# Antibody substitutions against a YozE SAM-like protein

The target is a YozE SAM-like domain-containing protein from Gammaproteobacteria.

Target sequence, possibly one domain of the protein: MNEKTERYADEMFPSDYESWRYCIEGKCGQSLTPEFLQARIAILGDPHHEESRRFASLYGEPWREQVLAWFQRAADEAR

Starting antibody Fv, with its heavy (HC) and light (LC) chains each numbered sequentially: VH: QVQLVQSGAEVKKPGASVKVSCKASGYTFTDYSINWMRQAPGQGLEWMGWIITYYGHTTYADKFQGRVTFTLDTSISTAYMELSRLRSDDTAVYYCARAIAFILAGIFDYWGQGTLVTVSS VL: DVVMTQSPLSLPVTLGQPASISCRSSQSLLASGGFFLLHWYLQKPGQSPQLLIYLASNRESGVPDRFSGSGSGTDFTLKISRVEAEDVGVYYCMQQIKLPGTFGQGTKLEIK

The predicted pose of the binder on its target:
Amino acid sequence: MNEKTERYADEMFPSDYESWRYCIEGKCGQSLTPEFLQARIAILGDPHHEESRRFASLYGEPWREQVLAWFQRAADEAR
Amino acid sequence: QVQLVQSGAEVKKPGASVKVSCKASGYTFTDYSINWMRQAPGQGLEWMGWIITYYGHTTYADKFQGRVTFTLDTSISTAYMELSRLRSDDTAVYYCARAIAFILAGIFDYWGQGTLVTVSS
Amino acid sequence: DVVMTQSPLSLPVTLGQPASISCRSSQSLLASGGFFLLHWYLQKPGQSPQLLIYLASNRESGVPDRFSGSGSGTDFTLKISRVEAEDVGVYYCMQQIKLPGTFGQGTKLEIK
Repeated sequence: MNEKTERYADEMFPSDYESWRYCIEGKCGQSLTPEFLQARIAILGDPHHEESRRFASLYGEPWREQVLAWFQRAADEAR
Repeated sequence: QVQLVQSGAEVKKPGASVKVSCKASGYTFTDYSINWMRQAPGQGLEWMGWIITYYGHTTYADKFQGRVTFTLDTSISTAYMELSRLRSDDTAVYYCARAIAFILAGIFDYWGQGTLVTVSS
Repeated sequence: DVVMTQSPLSLPVTLGQPASISCRSSQSLLASGGFFLLHWYLQKPGQSPQLLIYLASNRESGVPDRFSGSGSGTDFTLKISRVEAEDVGVYYCMQQIKLPGTFGQGTKLEIK
């Protein structure tokens, strides 16, 4: 649990890695387990997956790559 | 093709509860959140909150906290919104809409057809 | 809450003429990555809302190119270059920078 909740409380769009972690763990209520992280990396890392294509269509490839990198960093840290 | 099909209109008395369903088809249900909005007759839209379909985590707008509950049945790709202790100013059309999961600033690309809930004494 | 203010609230337009709708927010909608978290929805008579423009200036698939969105910071505009009969309805802007997400009051576009 990230104790920076007051700093990020109203923020709906992540501003950095710690903000993104709080969005997932705090606001979505999803633990960053290795199983969850690998599943998300597989989806967002596959440019042919429907969610990945929709993500890129809405937010652009650079943002999809940034979010993927945050998932990857979290996975590396969880090892 | 993506569809969100909602349950039919309801007439309720003040103090009762209502549960509206939203059945999704044409996409992987757990890849997208479900957001709930309402629209009182002749009025604008109001966001009520979301549910993350993958994990079931909910966020409610403060105005509805304590009166609204979002639930899921992922086996039938269905989300539910239950609003309790109804009052006459809860009369509205209630909408579900999807957004990409795990992005909180949601873009609502598909909406249900709406469910009219009428609260009258 | 972020207050979204639309103008005009009623917009009668002659077929084939341009239309412009303003949306102003009580605080900046600029997010990381350079996005403006402002979306436009159209609710045609008797229908549910539909996405028109996302992130201030991007048209959703299937939306005609006579629709365009622009703006930055707190001031946003939706333009229709040549209004058609099918454009009738209520246009809503929505912010997603802060919880709770909030909509403008709506602009009712009518053919006069």

Every structure and binding outcome here comes from a computational prediction, and none is measured.

## The light-chain loops and the target's aromatic residues

The starting design is the first template, meaning the best design so far, on which each mutant is built. With LC Phe35Tyr and LC Ile97His, is it predicted to hold the target more firmly?

Result: No, about as firmly as before. LC Tyr35 still lies against target Phe13 and Trp63, but trades packing on target Tyr59 for a hydrogen bond to its backbone. LC His97 keeps the bond to target Met12, which joins the backbones and needs no particular side chain. The template stays.

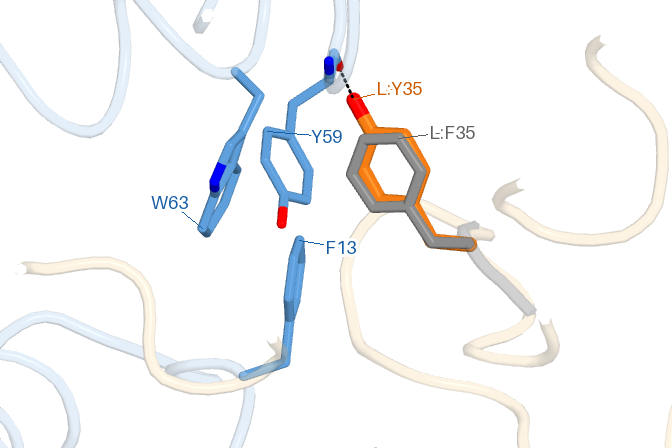
LC Phe35Tyr beside target Phe13, Tyr59 and Trp63, with the old side chain in gray, the new one in orange and target residues in blue. Here and below, any dashes link polar atoms that lie close in one sampled model; the description keeps to bonds found in a majority of the models.

How would LC Ser32Arg change the predicted interaction?

Result: It likely wouldn't change it. Arginine keeps serine's contact with target Ser15 and adds a hydrogen bond to its backbone. Restraining such a flexible side chain may cost about as much as the bond provides, and the substitution is not kept.

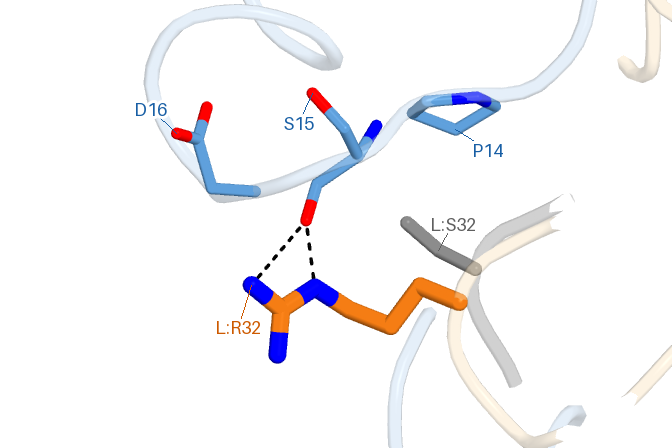
LC Ser32Arg beside target Pro14, Ser15 and Asp16.

Say we put HC Ile103Tyr into the binder. Gain, loss or no real change in predicted binding?

Result: No real change. Isoleucine rests on target Phe55 and Tyr59, while tyrosine keeps Phe55 and reaches Val67 instead. Next door, HC Phe102 loses touch with target Ile24 and Gln30. The gains and losses seem to cancel, so isoleucine stays.

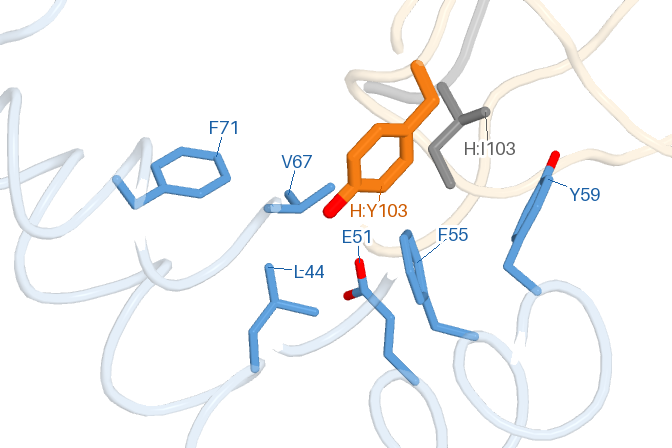
HC Ile103Tyr among target residues including Phe55, Tyr59 and Val67.

## CDR-H3, CDR-L3 and target Met12

Does HC Ile100Ser together with LC Gln96Ile raise predicted binding?

Result: It doesn't; it lowers it sharply. HC Ile100 sits against target Arg54, Phe55 and Leu58, whereas serine only grazes Glu51 and Phe55. HC Phe102 also shifts from target Ile24, Gln30 and Phe36 toward Leu44, Glu51 and Phe55. LC Ile96, like glutamine, hardly reaches target Met12. The displaced ring may explain the loss, but neither substitution can be blamed alone, and both are dropped.

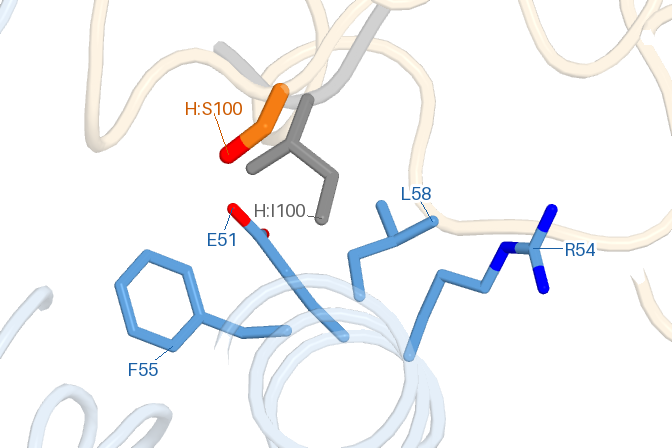
HC Ile100Ser beside target Glu51, Arg54, Phe55 and Leu58.

Is the LC Gln96Phe mutant predicted to be a stronger or weaker binder than the template?

Result: Stronger. Where glutamine only brushes target Met12, phenylalanine packs against it. An aromatic ring is a good partner for methionine's nonpolar, sulfur-bearing side chain, which probably explains the gain. HC Ile103 also picks up target Phe13 and Pro14. This mutant becomes the template.

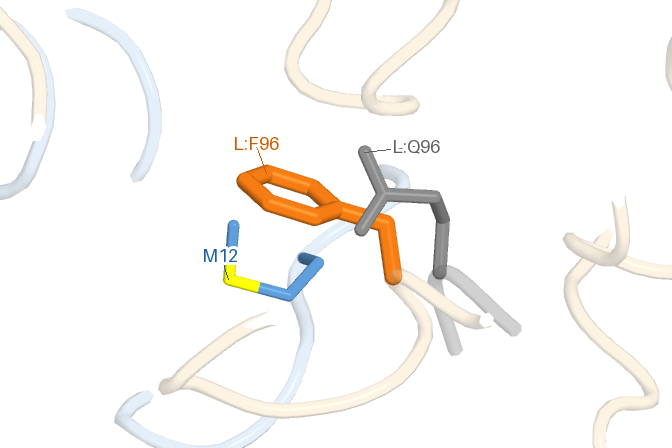
LC Gln96Phe beside target Met12.

Better, worse or a tie: how does HC Leu104Val fare in the prediction?

Result: Worse. Leucine spans target Met12, Lys27 and Cys28, and the shorter valine no longer reaches Cys28. Its neighbor HC Ala105 also loses target Tyr59. Being hydrophobic is apparently not enough without the reach, so leucine stays.

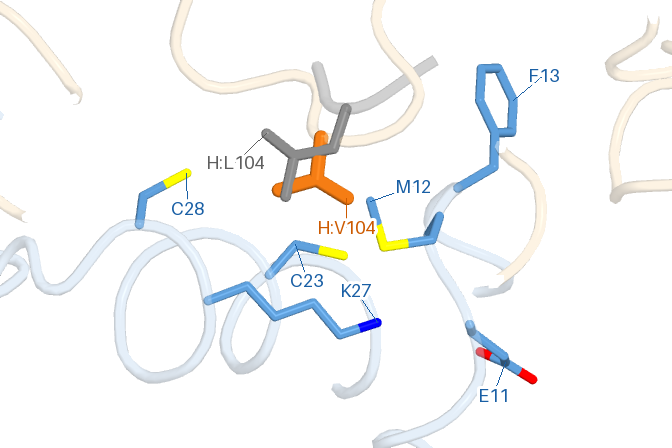
HC Leu104Val among target residues including Met12, Lys27 and Cys28.

With HC Ile100Leu and LC Tyr54Leu, would the binder be expected to hold on more firmly?

Result: Yes, more firmly. HC Leu100 keeps target Phe55 and Leu58, gives up Arg54, and adds Glu51 and Tyr59. In the framework, LC Leu54 still meets target Leu58 but lacks tyrosine's hydrogen bond to the backbone of target Ser57. The leucines may fit this helical surface better, though their contributions cannot be separated. Both join the template.

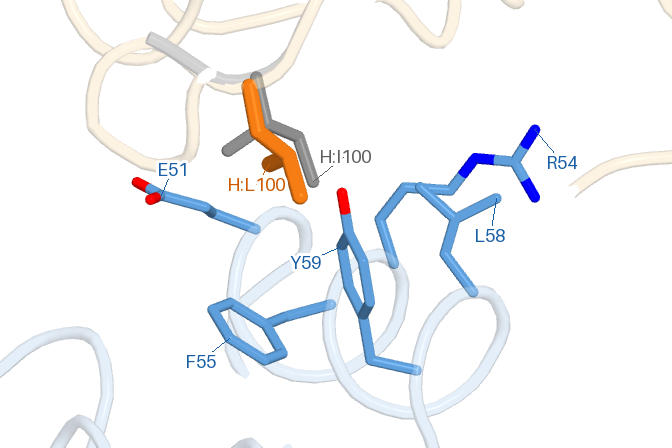
HC Ile100Leu beside target Glu51, Arg54, Phe55, Leu58 and Tyr59.

How would the reversal LC Phe96Gln change the modelled interaction?

Result: It would weaken it. The ring's packing against target Met12 shrinks to a glancing contact. HC Ala105 gains packing and a backbone hydrogen bond with that methionine, but these evidently do not compensate. Phenylalanine is favored in this background too, and it stays.

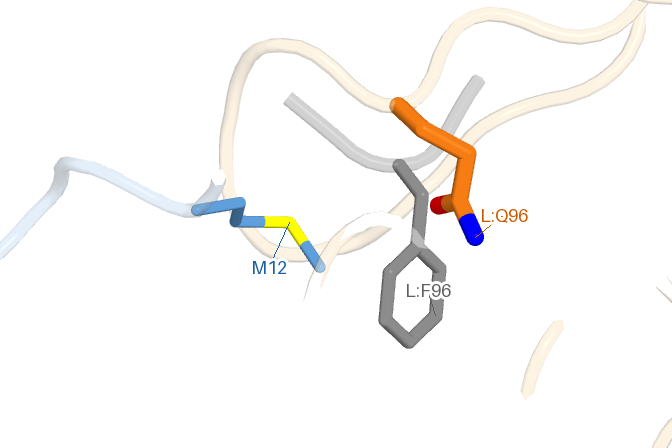
LC Phe96Gln beside target Met12.

## The heavy-chain loops along the target's helices

Suppose we introduce HC Phe102Gly. Is the prediction a gain, a loss or no real change?

Result: A large loss. In the template, this CDR-H3 ring nestles among target Ile24, Cys28, Gln30, Phe36 and Arg40. Glycine has no side chain to fill that space, and the mutant cannot be placed reliably on the target. This suggests that the ring acts as an anchor, and the template keeps it.

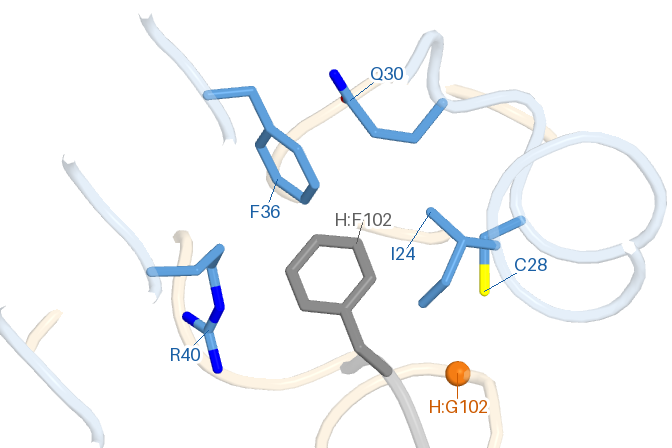
HC Phe102Gly laid onto the template's pose, with target Ile24, Cys28, Gln30, Phe36 and Arg40.

Does pairing HC Tyr32His with HC Leu100Ile raise computed binding?

Result: It doesn't; it lowers it greatly. In the template, HC Tyr32 of CDR-H1 hydrogen-bonds to target Glu50 and leans on Glu50 and Arg54, while HC Leu100 covers target Glu51, Phe55, Leu58 and Tyr59. The mutant's position is too uncertain to read new contacts. Earlier templates tolerate HC Ile100, so suspicion falls on the histidine, but it is not tested alone. Neither substitution is kept.

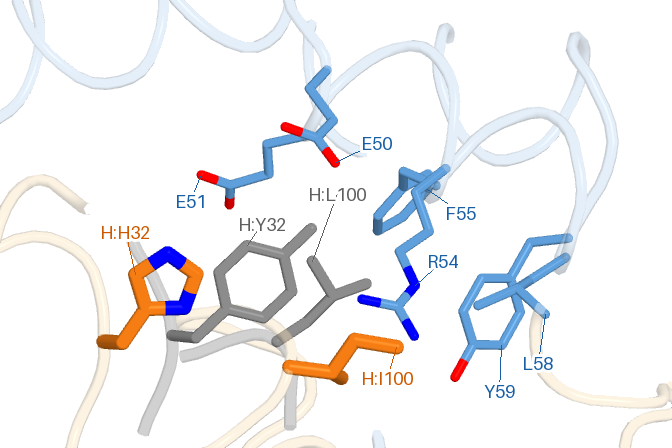
HC Leu100Ile and HC Tyr32His with target Glu50, Glu51, Arg54, Phe55, Leu58 and Tyr59.

Does HC Phe102Ile give a stronger or weaker predicted binder than the template?

Result: Much weaker. Isoleucine retains target Ile24 but loses the ring's contacts with Cys28, Gln30, Phe36 and Arg40. A smaller, branched side chain seems unable to cover a site that suits a broad, flat ring. The template is unchanged.

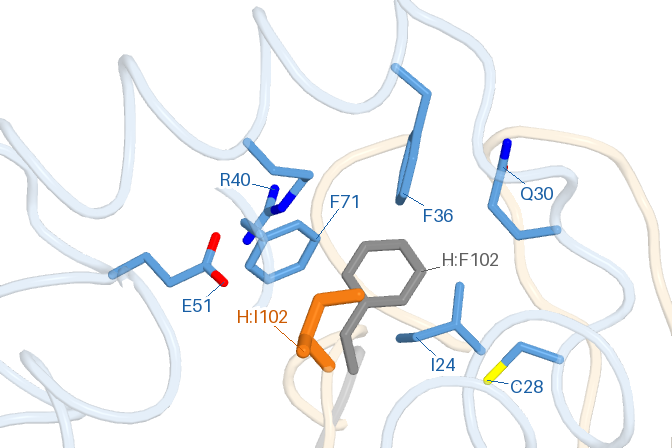
HC Phe102Ile among target residues including Ile24, Cys28, Gln30, Phe36 and Arg40.

Is HC Leu104Phe with HC Ala105Ser predicted to be better, worse or a tie?

Result: Worse. HC Phe104 keeps target Met12, Lys27 and Cys28 and adds Cys23. HC Ser105 keeps target Phe13 and Tyr59 and adds a hydrogen bond to Tyr59. These local gains do not explain the outcome. The larger pair may disturb the loop, since HC Leu100 loses target Tyr59 and HC Phe102 loses target Gln30. Both substitutions are set aside.

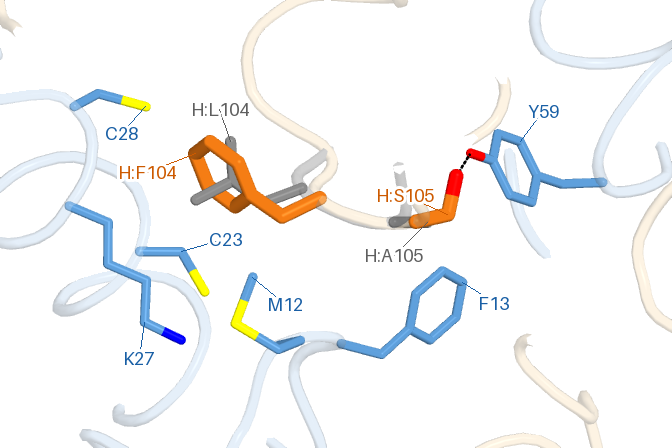
HC Leu104Phe and HC Ala105Ser with target Met12, Phe13, Cys23, Lys27, Cys28 and Tyr59.

## CDR-H2, CDR-H3 and their light-chain partners

Would HC Tyr55Asn give the binder a firmer predicted hold?

Result: Yes, a firmer one. Tyrosine simply rests on target Gln30, whereas asparagine hydrogen-bonds to Gln30 and to the backbone of target Cys28 and Gly29. Its compact amide can both donate and accept hydrogen bonds, which likely suits the polar groups exposed where a helix turns into a loop. This mutant becomes the template.

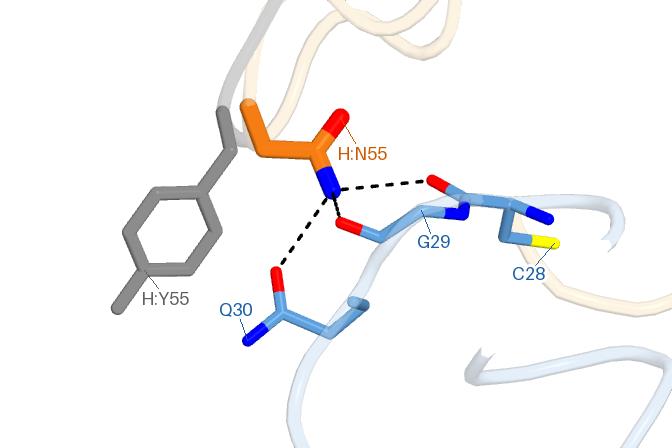
HC Tyr55Asn beside target Cys28, Gly29 and Gln30.

How would HC Leu100Gly with LC Leu54Phe change the computed interaction?

Result: It likely wouldn't change it. Glycine gives up leucine's packing on target Glu51, Phe55 and Tyr59 and finds no lasting contact of its own. LC Phe54 meets target Leu58, as leucine does. That larger ring, or a new contact between HC Tyr32 and target Glu51, may compensate. A side chain at HC position 100 thus appears dispensable in this setting, though the template stays as it is.

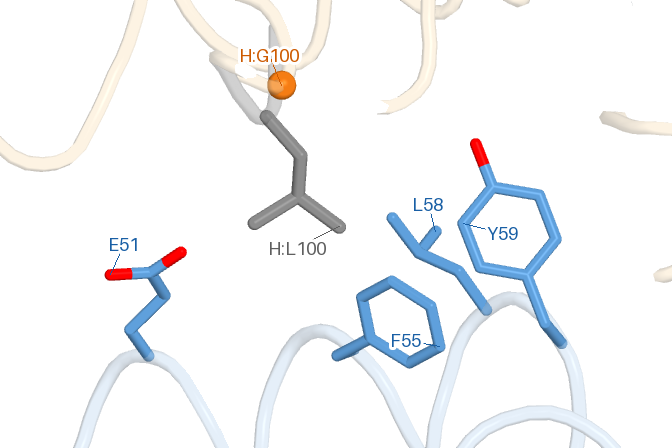
HC Leu100Gly beside target Glu51, Phe55, Leu58 and Tyr59.

Say we combine HC Ile52Tyr and LC Leu54Asn. Gain, loss or no real change in expected binding?

Result: Loss. HC position 52 still touches target Cys28 and LC position 54 still touches target Leu58, so their contacts offer little explanation. Tyrosine may crowd its site, or polar asparagine may be a poor partner for the target's leucine. Neither is carried forward.

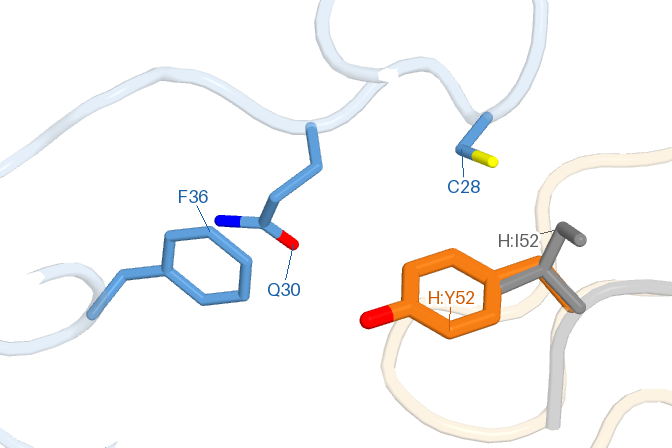
HC Ile52Tyr beside target Cys28, Gln30 and Phe36.

Does HC Ala105Gly raise predicted binding?

Result: It doesn't; binding is flat. Alanine lies against target Phe13 and Tyr59, which glycine only skims, while HC Ile103 gains target Val67. The methyl group seems to contribute little overall, and the template remains the same.

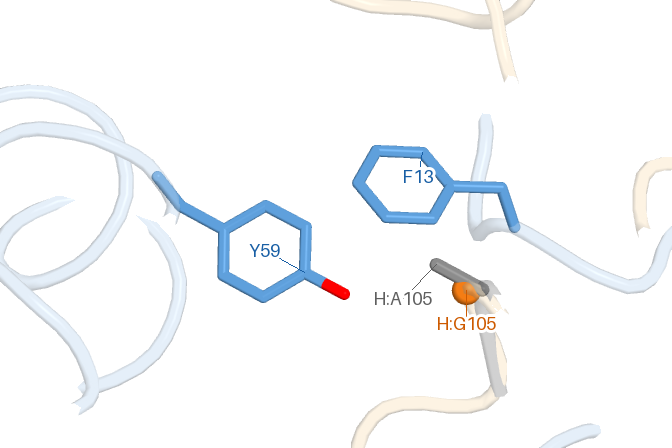
HC Ala105Gly beside target Phe13 and Tyr59.

Is the mutant with HC Phe102Leu and LC Leu37Phe modelled as stronger or weaker than the template?

Result: Far weaker. HC Leu102 keeps target Ile24 and Arg40 but loses Cys28, Gln30 and Phe36, and HC Tyr32 comes away from target Glu50 and Arg54. LC position 37 contacts target Phe13 either way. Losing the HC Phe102 ring is the likelier cause, given the single substitutions there, although LC Phe37 may contribute. Both are dropped.

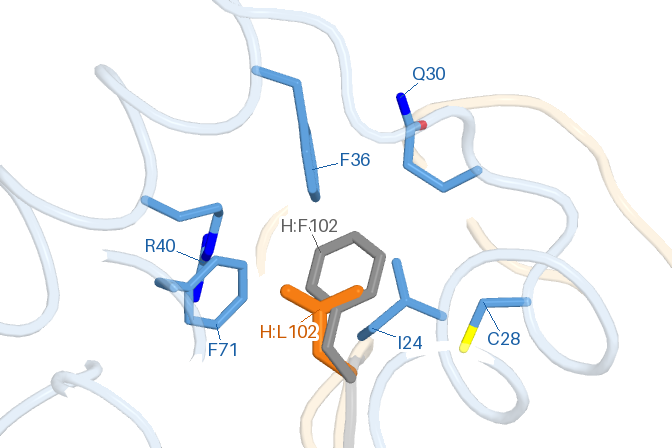
HC Phe102Leu among target residues including Ile24, Cys28, Gln30, Phe36 and Arg40.

## The whole interface

The best design in the series carries HC Tyr55Asn, HC Ile100Leu, LC Tyr54Leu and LC Gln96Phe. It is predicted to bind far better than the starting design, and its interface is modelled with confidence.

Final sequence: VH: QVQLVQSGAEVKKPGASVKVSCKASGYTFTDYSINWMRQAPGQGLEWMGWIITYNGHTTYADKFQGRVTFTLDTSISTAYMELSRLRSDDTAVYYCARALAFILAGIFDYWGQGTLVTVSS VL: DVVMTQSPLSLPVTLGQPASISCRSSQSLLASGGFFLLHWYLQKPGQSPQLLILLASNRESGVPDRFSGSGSGTDFTLKISRVEAEDVGVYYCMQFIKLPGTFGQGTKLEIK

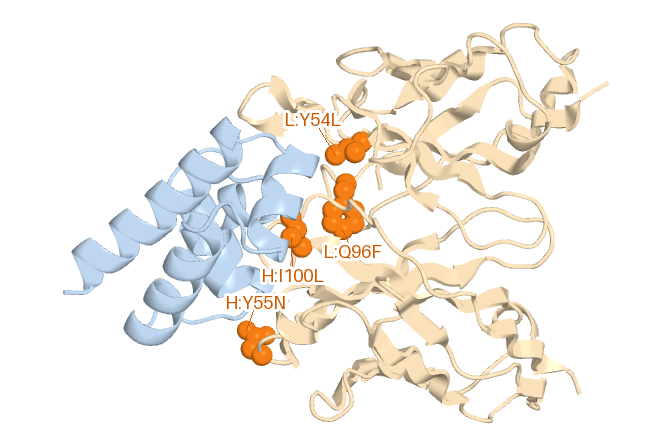
The final complex, with the target in pale blue, the binder in pale orange and the side chains that differ from the start as orange spheres.

## What this target wants from a binder

Above all, the predictions favor phenylalanine at HC 102, seated among target Ile24, Cys28, Gln30, Phe36 and Arg40. Around target Met12 they favor nonpolar side chains with enough reach: phenylalanine at LC 96 and leucine at HC 104. Along target Cys28, Gly29 and Gln30, they prefer a small hydrogen-bonding asparagine at HC 55 to a tyrosine.

Paired substitutions give less certain support to tyrosine at HC 32, facing target Glu50 and Arg54, and to a hydrophobic residue at LC 54, facing target Leu58. Leucine fits HC 100, although glycine does about as well when paired with LC Phe54.

The predictions argue against glycine or aliphatic residues at HC 102, valine at HC 104, glutamine at LC 96, and enlarging HC 104 and HC 105 together. They also caution against valuing a hydrogen bond for its own sake, since the mutants that add one at LC 32, LC 35 or HC 105 show no gain in predicted binding.